Side-chain substitutions in a minibinder against a Muribaculaceae peptidase domain protein

The target is a peptidase S24/S26A/S26B/S26C domain-containing protein from Muribaculaceae: MLQQAQGADGDPSRVSKDFDAGPIDRANPGATRPRIPFTAAAGALSIATNAACDADCERFPVITTFPAYDFTIKIEGDSMAPDYLSGDELACRFVDYPANIKWGEPHILDTRDGVVFKIPYFGGDQIMCRSINPDGPSFLVDCADVLHVASIVGFTRQLQP

The starting binder has 65 residues: SKEYGDEEFLEVHYQKNKLQGRKMAKKGMTKAEVEEYLVRKYNPKDPEVLAIVFEGVDEWIRENQ

Predicted starting complex, target first:
């Protein structure tokens, strides 16, 4: 008598797909998240999408009171002041670009010219990047040069004693 | 690369979105097709963006009648 239909599939990829669905992976915090240097070269956020970050990046414990996030980045400079200050450690969550970018809200953009922290505005085939600080720069980035986009879900700030 | 102040940023934003509309009209898209594409792909949120894009569509059509 042949095996019944239950379990007859035996396809391990079918079983694992129910547990690999996107938001569940982000909501299931591991022990740590990678820290990405703000001065990293283009494509640096690829490290956060792979588990293969051995000696190349720091890892910080997950902040369990924050919404789910994928990596942290310590910002440098004052272009997003006063809302964000140099030295702030941002907790960042990847978004699917272009469908899920939140135009008019702060994002980390990994571009071919490097990583930037700005407010994106839609400009057709270019993203218009704006600083919160009125003295900070605004510039254009070609959409084709954007490699990764992440939103900000929280941050930590060290206070002076 | 070029950096912009706040007032220049607003003008560049206007010109870029109008240029987007011209380019899409050049490809033969109607306003309805342009709207559906931009909302589905980019969800730009700002209703003035679509109005500016439509100015670009109209400009192309007038120039190439």
């Amino acid at each position: 008598m042949l095996q019944q239909a239950q379990g007859a599939d035996g396809d391990p990829s079918r079983v694992s797909k129910d547990f690999d669905a996107g938001p569940i992976d982000r909501a299931n915090p591991g022990a740590t998240r990678p820290r990405i240097p703000f001065t990293a070269a283009a494509g640096a956020l690829s490290i956060a999408t792979n588990a293969a970050c051995d000696a190349d990046c720091e890892r910080f414990p997950v902040i369990t009171t924050f919404p789910a996030y994928d990596f942290t980045i310590k910002i440098e400079g004052d272009s997003m002041a006063p809302d964000y200050l140099s030295g702030d450690e941002l907790a960042c969550r990847f978004v699917d670009y272009p469908a899920n970018i939140k135009w008019g809200e702060p994002h980390i953009l990994d571009t071919r010219d490097g990583v930037v922290f700005k407010i994106p505005y839609f400009g057709g085939d270019q993203i218009m990047c704006r600083s919160i600080n009125p003295d900070g720069p605004s510039f254009l980035v070609d959409c084709a040069d954007v490699l990764h986009v992440a939103s900000i879900v929280g941050f930590t700030r060290q206070l002076q004693p | 690369s070029k950096e912009y102040g706040d007032e220049e940023f607003l003008e560049v934003h206007y010109q870029k979105n109008k240029l987007q509309g011209r380019k899409m009209a050049k490809k033969g898209m109607t306003k309805a097709e342009v709207e559906e594409y931009l909302v589905r792909k980019y969800n730009p949120k700002d209703p003035e963006v679509l109005a500016i894009v439509f100015e670009g569509v109209d400009e192309w059509i007038r120039e190439n009648q």

The site includes target strands carrying Tyr121, Phe122, Met128, Arg130 and Ser138 through Leu140, with Pro98, Trp103 and Pro137 in nearby loops. The binder lays its N-terminal loop beside target residues 137 to 140 and its first helix against the strands, while its second and third helices reach target Phe122. All structures and binding effects described here are computed predictions, not measurements.

1. Q: Binder Leu10, in the first helix, has no consistent contact with the target. Does Leu10 to Trp weaken the interaction?
A: No, the predicted interaction tightens, and Trp10 is carried forward. It packs against target Tyr121 and Arg130, so the broad indole ring probably covers surface that leucine cannot reach.

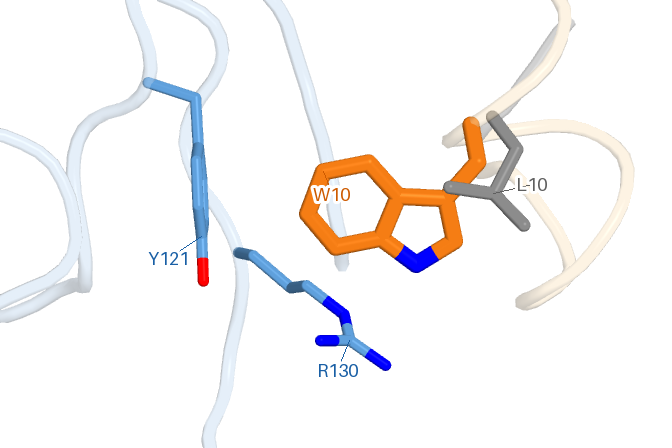
Leu10 to Trp, with the old side chain gray, the new one orange, and target Tyr121 and Arg130 blue. The close-ups each come from a single predicted structure, whose polar contacts are dashed; a bond that most other predictions lack is treated as absent in the text.

2. Q: Binder Phe9, in the first helix, nestles among target Tyr121, Met128, Cys129, Arg130 and Ser138. Should Phe9 to Leu be avoided?
A: Yes, predicted binding drops sharply, so Phe9 stays. The variant cannot be placed reliably on the target. Leucine is hydrophobic too, but it may lack the size and flat shape this spot needs.

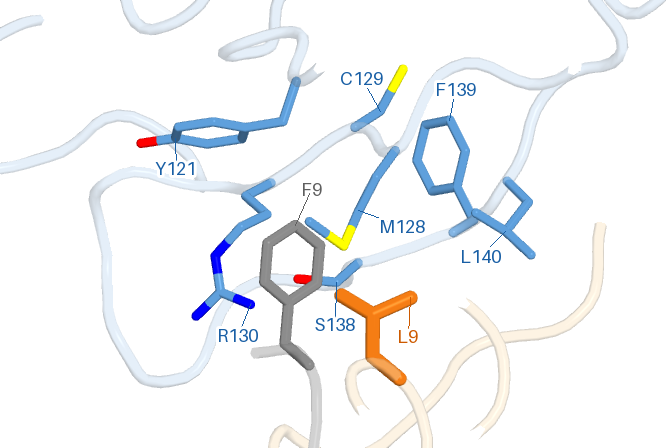
Phe9 to Leu, with target Tyr121, Met128, Cys129, Arg130 and Ser138.

3. Q: Binder Glu3, in the N-terminal loop, rests on target Pro137. Can the Glu3 to Thr variant out-bind the best design so far?
A: No, it ties in the prediction and is set aside. Threonine also rests on Pro137, suggesting that this contact needs no negative charge. Binder Lys16 loses touch with target Leu140 at no evident cost.

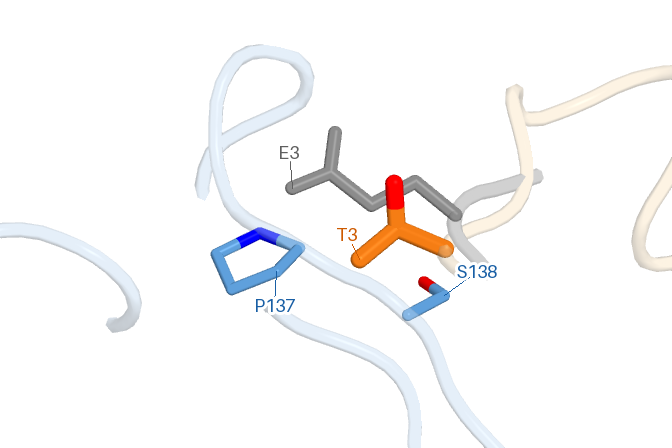
Glu3 to Thr, with target Pro137 and Ser138.

4. Q: Binder Val12, in the first helix, touches target Met128. Does the Val12 to Met variant bind more tightly than the best design so far?
A: No, predicted binding is essentially unchanged, and Val12 stays. Methionine meets the same target residue, which binder Lys16 now touches too. Either hydrophobic side chain seems adequate.

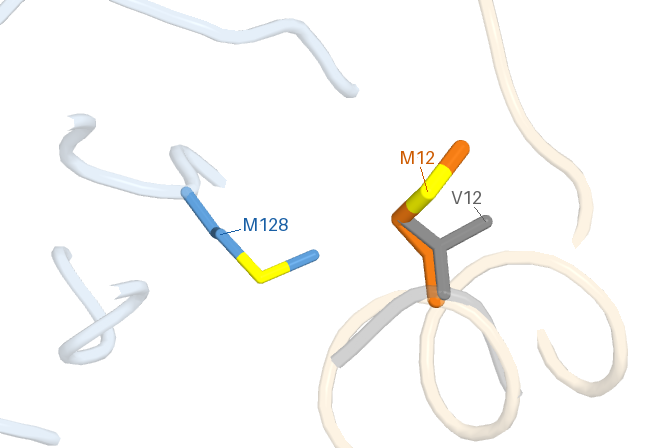
Val12 to Met, with target Met128.

5. Q: Say we engineer Glu3 to Tyr into the binder, replacing the loop residue that lies on target Pro137. Gain, loss, or no real change in binding?
A: No real change is predicted, so Glu3 remains. Tyrosine lies against target Phe139 instead, perhaps trading one contact for another of similar worth.

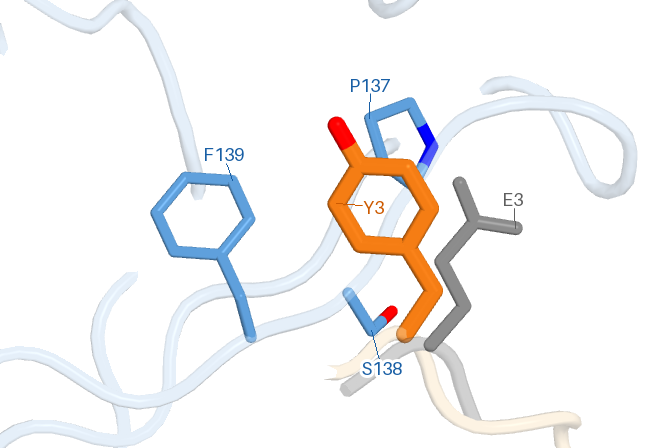
Glu3 to Tyr, with target Pro137, Ser138 and Phe139.

6. Q: Binder Glu3 still sits against target Pro137. Does Glu3 to Val weaken the interaction?
A: No, computed binding is essentially unaffected, and valine is not kept. The binder takes a different pose, however, with Val3 against target Phe38. The tie therefore says little about how valine suits the original site.

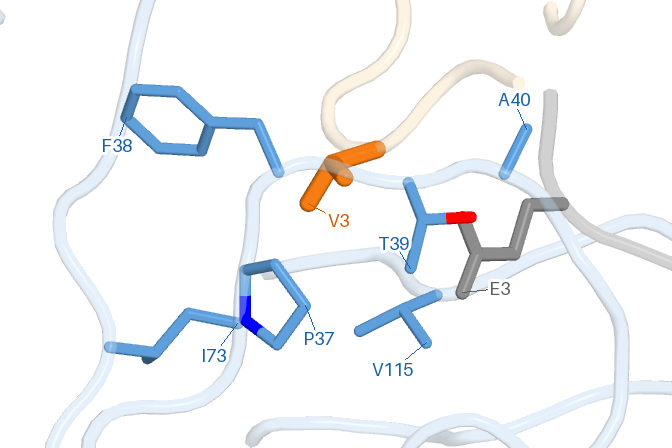
Glu3 to Val, with the old binder overlaid on the new pose beside target Pro37, Phe38 and Thr39.

7. Q: Binder Arg40, in the second helix, only grazes target Ala99. Should Arg40 to Lys be avoided?
A: Not necessarily; it is predicted to be neutral, though Arg40 stays. Lysine makes no lasting contact with the target, and exchanging positive side chains at the rim probably changes little.

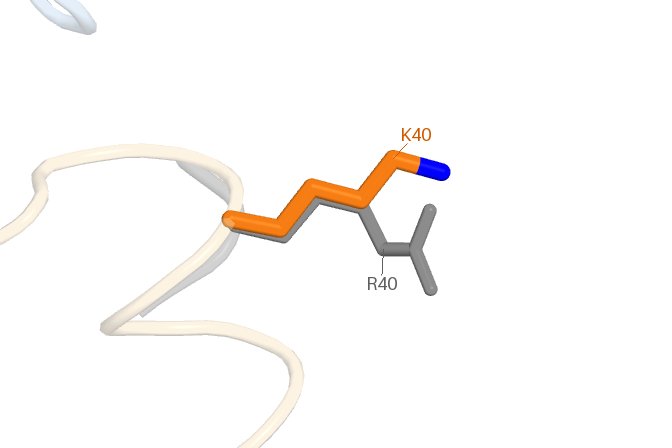
Arg40 to Lys, with no target residue near enough to show.

8. Q: Binder Lys45, in a loop, brushes target Trp103. Can the Lys45 to His variant out-bind the best design so far?
A: No, the two tie in modelled binding, and Lys45 remains. Histidine leans on target Lys102, and binder Lys16 picks up target Gly123, but these contacts apparently add little.

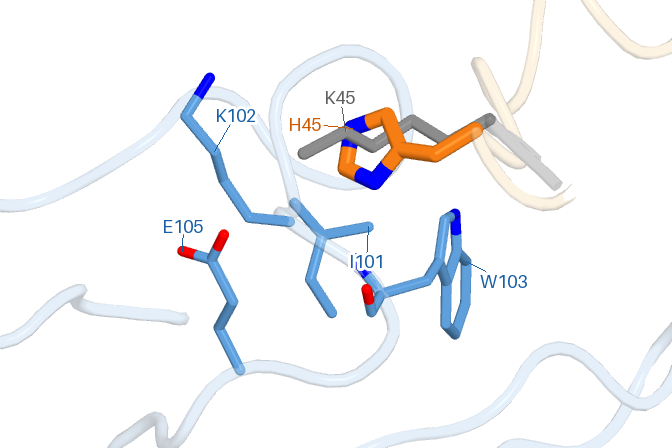
Lys45 to His, with target Ile101, Lys102, Trp103 and Glu105.

9. Q: Binder Tyr42, in the second helix, lies against target Pro98 and Phe122, and its backbone hydrogen-bonds to target Trp103. Does the Tyr42 to Met variant bind more tightly than the best design so far?
A: No, predicted binding is about the same, and Tyr42 stays. Methionine keeps only the Phe122 contact, while binder Val49 loses its own contact with that ring. Good hydrophobic packing from position 42 may be enough to offset the losses.

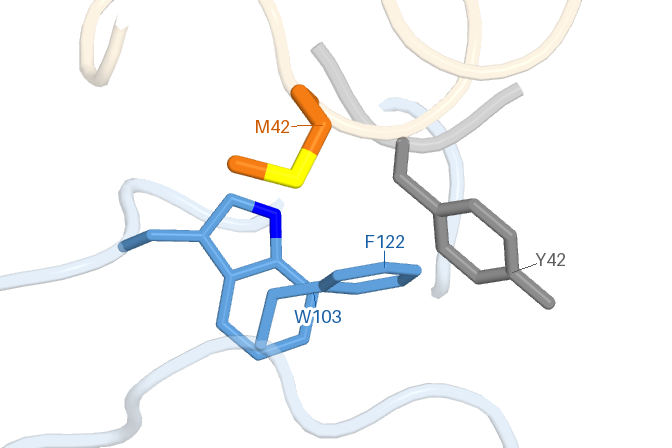
Tyr42 to Met, with the old binder overlaid on the new pose beside target Trp103 and Phe122.

10. Q: Say we put Tyr42 to Gln into the binder, again replacing the partner of target Pro98, Trp103 and Phe122. Gain, loss, or no real change?
A: A predicted loss, so glutamine is dropped. Like methionine, it retains only Phe122. Since the two are similar in size, the likely difference is that a polar amide suits this nonpolar surface less well.

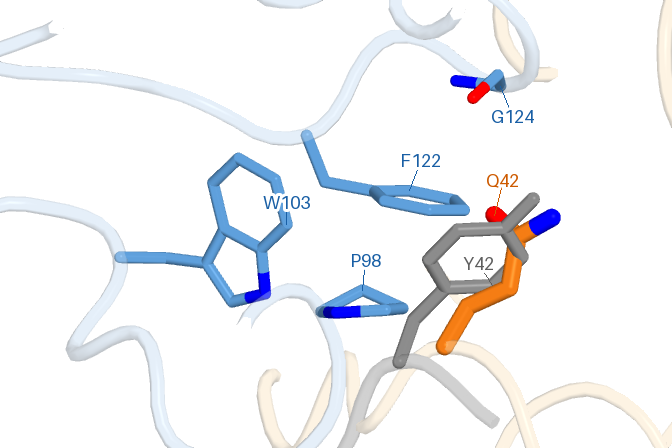
Tyr42 to Gln, with target Pro98, Trp103 and Phe122.

11. Q: Binder Tyr42 still meets target Pro98, Trp103 and Phe122. Does Tyr42 to Glu weaken the interaction?
A: Yes, it weakens the predicted interaction, and tyrosine is retained. No dependable pose emerges from which to read contacts. The cost of burying a charge against nonpolar residues would fit the methionine and glutamine results.

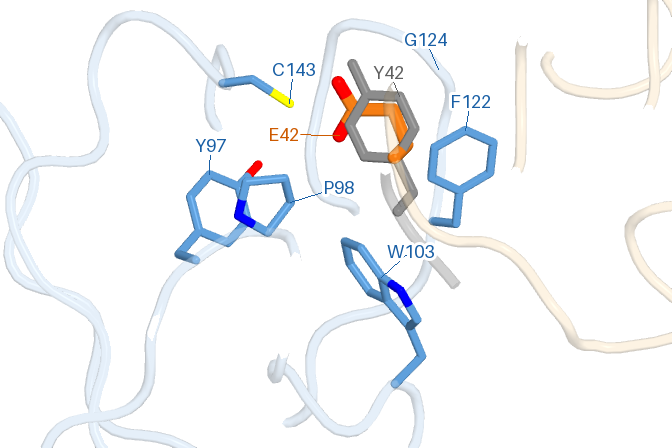
Tyr42 to Glu, with target Tyr97, Pro98, Trp103 and Phe122.

12. Q: Binder Lys2, in the N-terminal loop, skims target Ser138 and Phe139. Should Lys2 to Arg be avoided?
A: Not necessarily; its computed effect is neutral, and Lys2 stays. Arginine skims the same residues plus target Leu140. With the charge preserved, such glancing contacts probably make little difference.

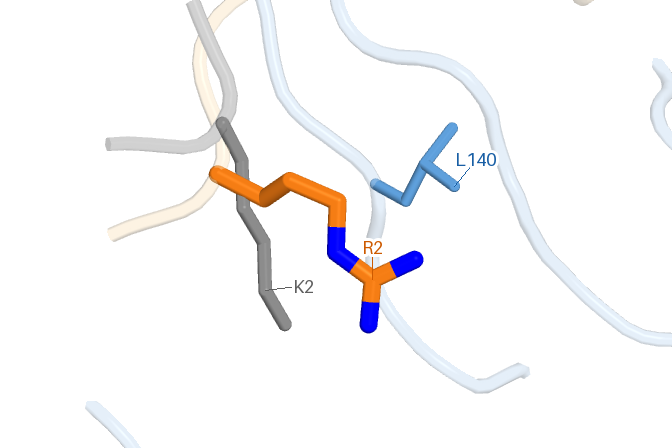
Lys2 to Arg, with target Leu140.

13. Q: Binder Gln20, in the first helix, lightly touches target Gly124 and Asp125. Can the Gln20 to Val variant out-bind the best design so far?
A: Yes, it can, by a large predicted margin, and Val20 is carried forward. Valine only grazes target Phe122 and Gly124, so the contacts do not explain the size of the gain. A compact nonpolar side chain may sit more comfortably near Phe122 than a flexible polar one.

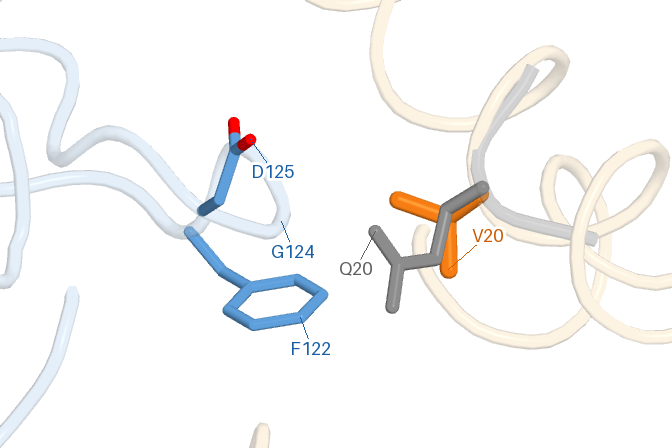
Gln20 to Val, with target Phe122, Gly124 and Asp125.

14. Q: Binder Asn17, in the first helix, hydrogen-bonds to the backbone of target Phe122. Does the Asn17 to Ile variant bind more tightly than the best design so far?
A: No; predicted binding is weaker, and Asn17 stays. Isoleucine makes only faint contact with Phe122, and binder Leu38 loses its packing there. Removing the amide probably leaves a target backbone group without its partner.

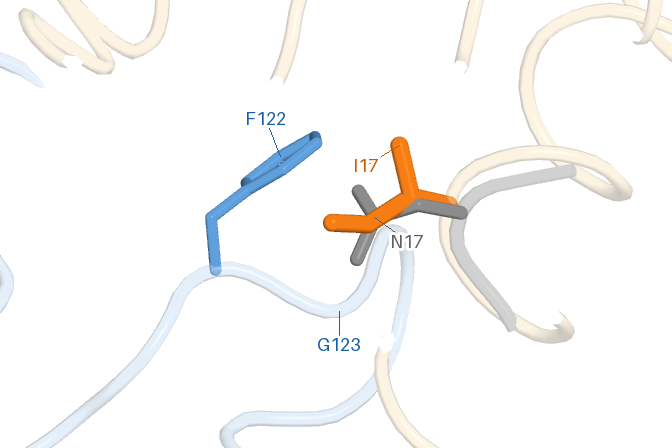
Asn17 to Ile, with target Phe122 and Gly123.

15. Q: Say we engineer Phe9 to Tyr into the binder, where the ring meets target Tyr121, Met128, Cys129, Arg130 and Ser138. Gain, loss, or no real change?
A: A large predicted loss, so Phe9 remains. Tyrosine keeps those neighbours and adds a hydrogen bond to the Met128 backbone. Yet the pose shifts, binder Tyr4 stops packing against target Ser138, and binder Lys16 leaves target Leu140. Making room for the hydroxyl seems to cost more than its bond returns.

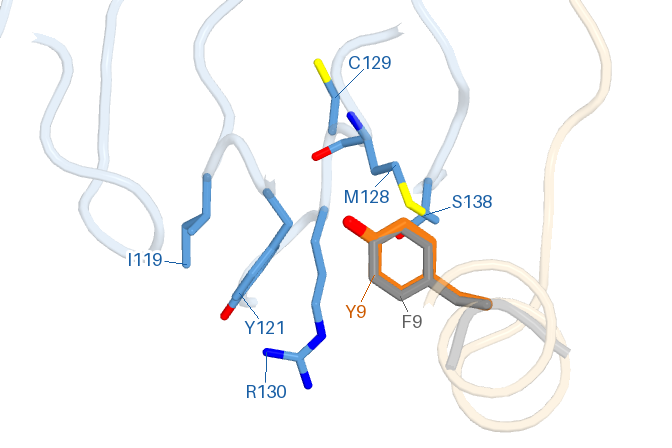
Phe9 to Tyr, with target Tyr121, Met128, Cys129, Arg130 and Ser138.

16. Q: Binder Tyr4, in the N-terminal loop, lies along target Ser138, Phe139 and Leu140, sharing a backbone-to-backbone hydrogen bond with Ser138. Does Tyr4 to Trp weaken the interaction?
A: No, the modelled interaction is about as strong, and Tyr4 stays. Tryptophan packs against target Met128, Ser138 and Leu140 without the backbone bond. Its larger ring may compensate for what is lost.

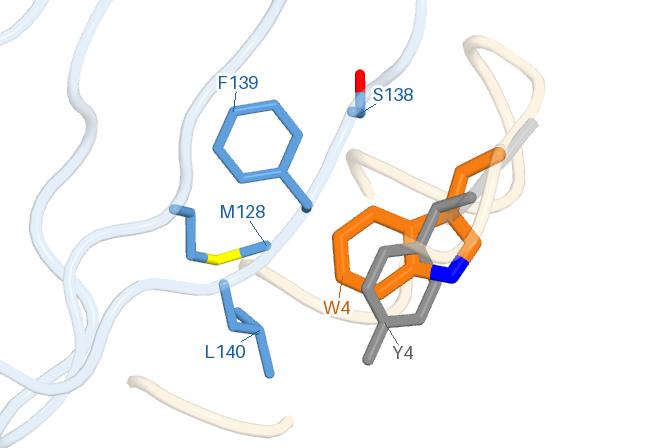
Tyr4 to Trp, with target Met128, Ser138, Phe139 and Leu140.

17. Q: Binder Glu3 contacts target Pro137 from the N-terminal loop. Should Glu3 to Phe be avoided?
A: No, it boosts predicted binding, and Phe3 is carried forward. It takes over from Tyr4 the backbone bond to target Ser138 and packs along Ser138, Phe139 and Leu140. Binder Tyr4 moves to target Gly136 and Pro137, and binder Lys2 also reaches Pro137. This shift in register probably seats the loop better. The earlier tie with tyrosine may reflect its hydroxyl, although that variant also lacks Val20.

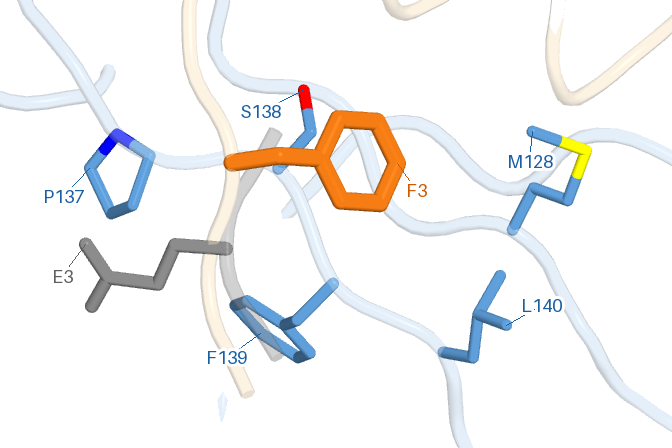
Glu3 to Phe, with target Pro137, Ser138, Phe139 and Leu140.

18. Q: Binder Asn17 still hydrogen-bonds to the backbone of target Phe122. Can the Asn17 to Met variant out-bind the best design so far?
A: No, it is predicted to fall short, and Asn17 is retained. Methionine packs against target Phe122 and Gly123 but makes no hydrogen bond. As with isoleucine, nonpolar contact seems a poor replacement for that bond.

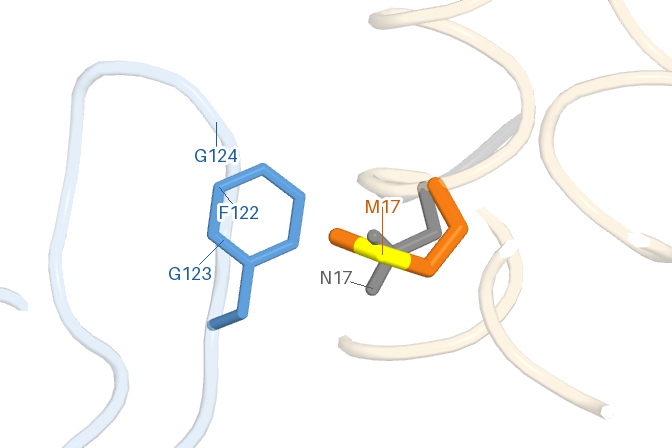
Asn17 to Met, with target Phe122, Gly123 and Gly124.

The best design overall carries Glu3 to Phe, Leu10 to Trp and Gln20 to Val, and is predicted to bind far better than the start: SKFYGDEEFWEVHYQKNKLVGRKMAKKGMTKAEVEEYLVRKYNPKDPEVLAIVFEGVDEWIRENQ

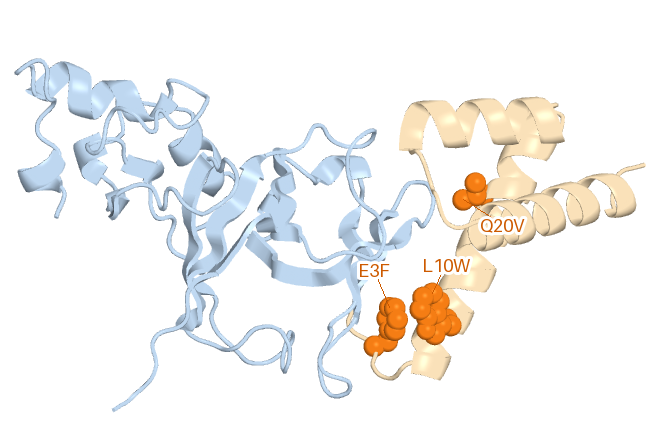
The final complex, with the target pale blue, the binder pale orange, and side chains that differ from the start as orange spheres.

Against this target, the predictions favor a first helix that presents two aromatic rings: Phe9 among target Tyr121, Met128, Arg130 and Ser138, and Trp10 against target Tyr121 and Arg130. Farther along, they favor Asn17 for its hydrogen bond to the target Phe122 backbone, and strongly prefer valine to glutamine at binder position 20, for reasons that remain uncertain. In the N-terminal loop they favor Phe3 along target residues 138 to 140, and at binder position 42 a largely hydrophobic side chain, tyrosine or methionine, against target Phe122. Binder Asp6 also forms a salt bridge with target Arg130, and binder Lys16 a hydrogen bond with target Gln126, but no round tests their worth.

The predictions argue most strongly against leucine or tyrosine at binder position 9, and also against isoleucine or methionine at 17 and glutamine or glutamate at 42. They are indifferent to the substitutions tried at binder positions 2, 4, 12, 40 and 45.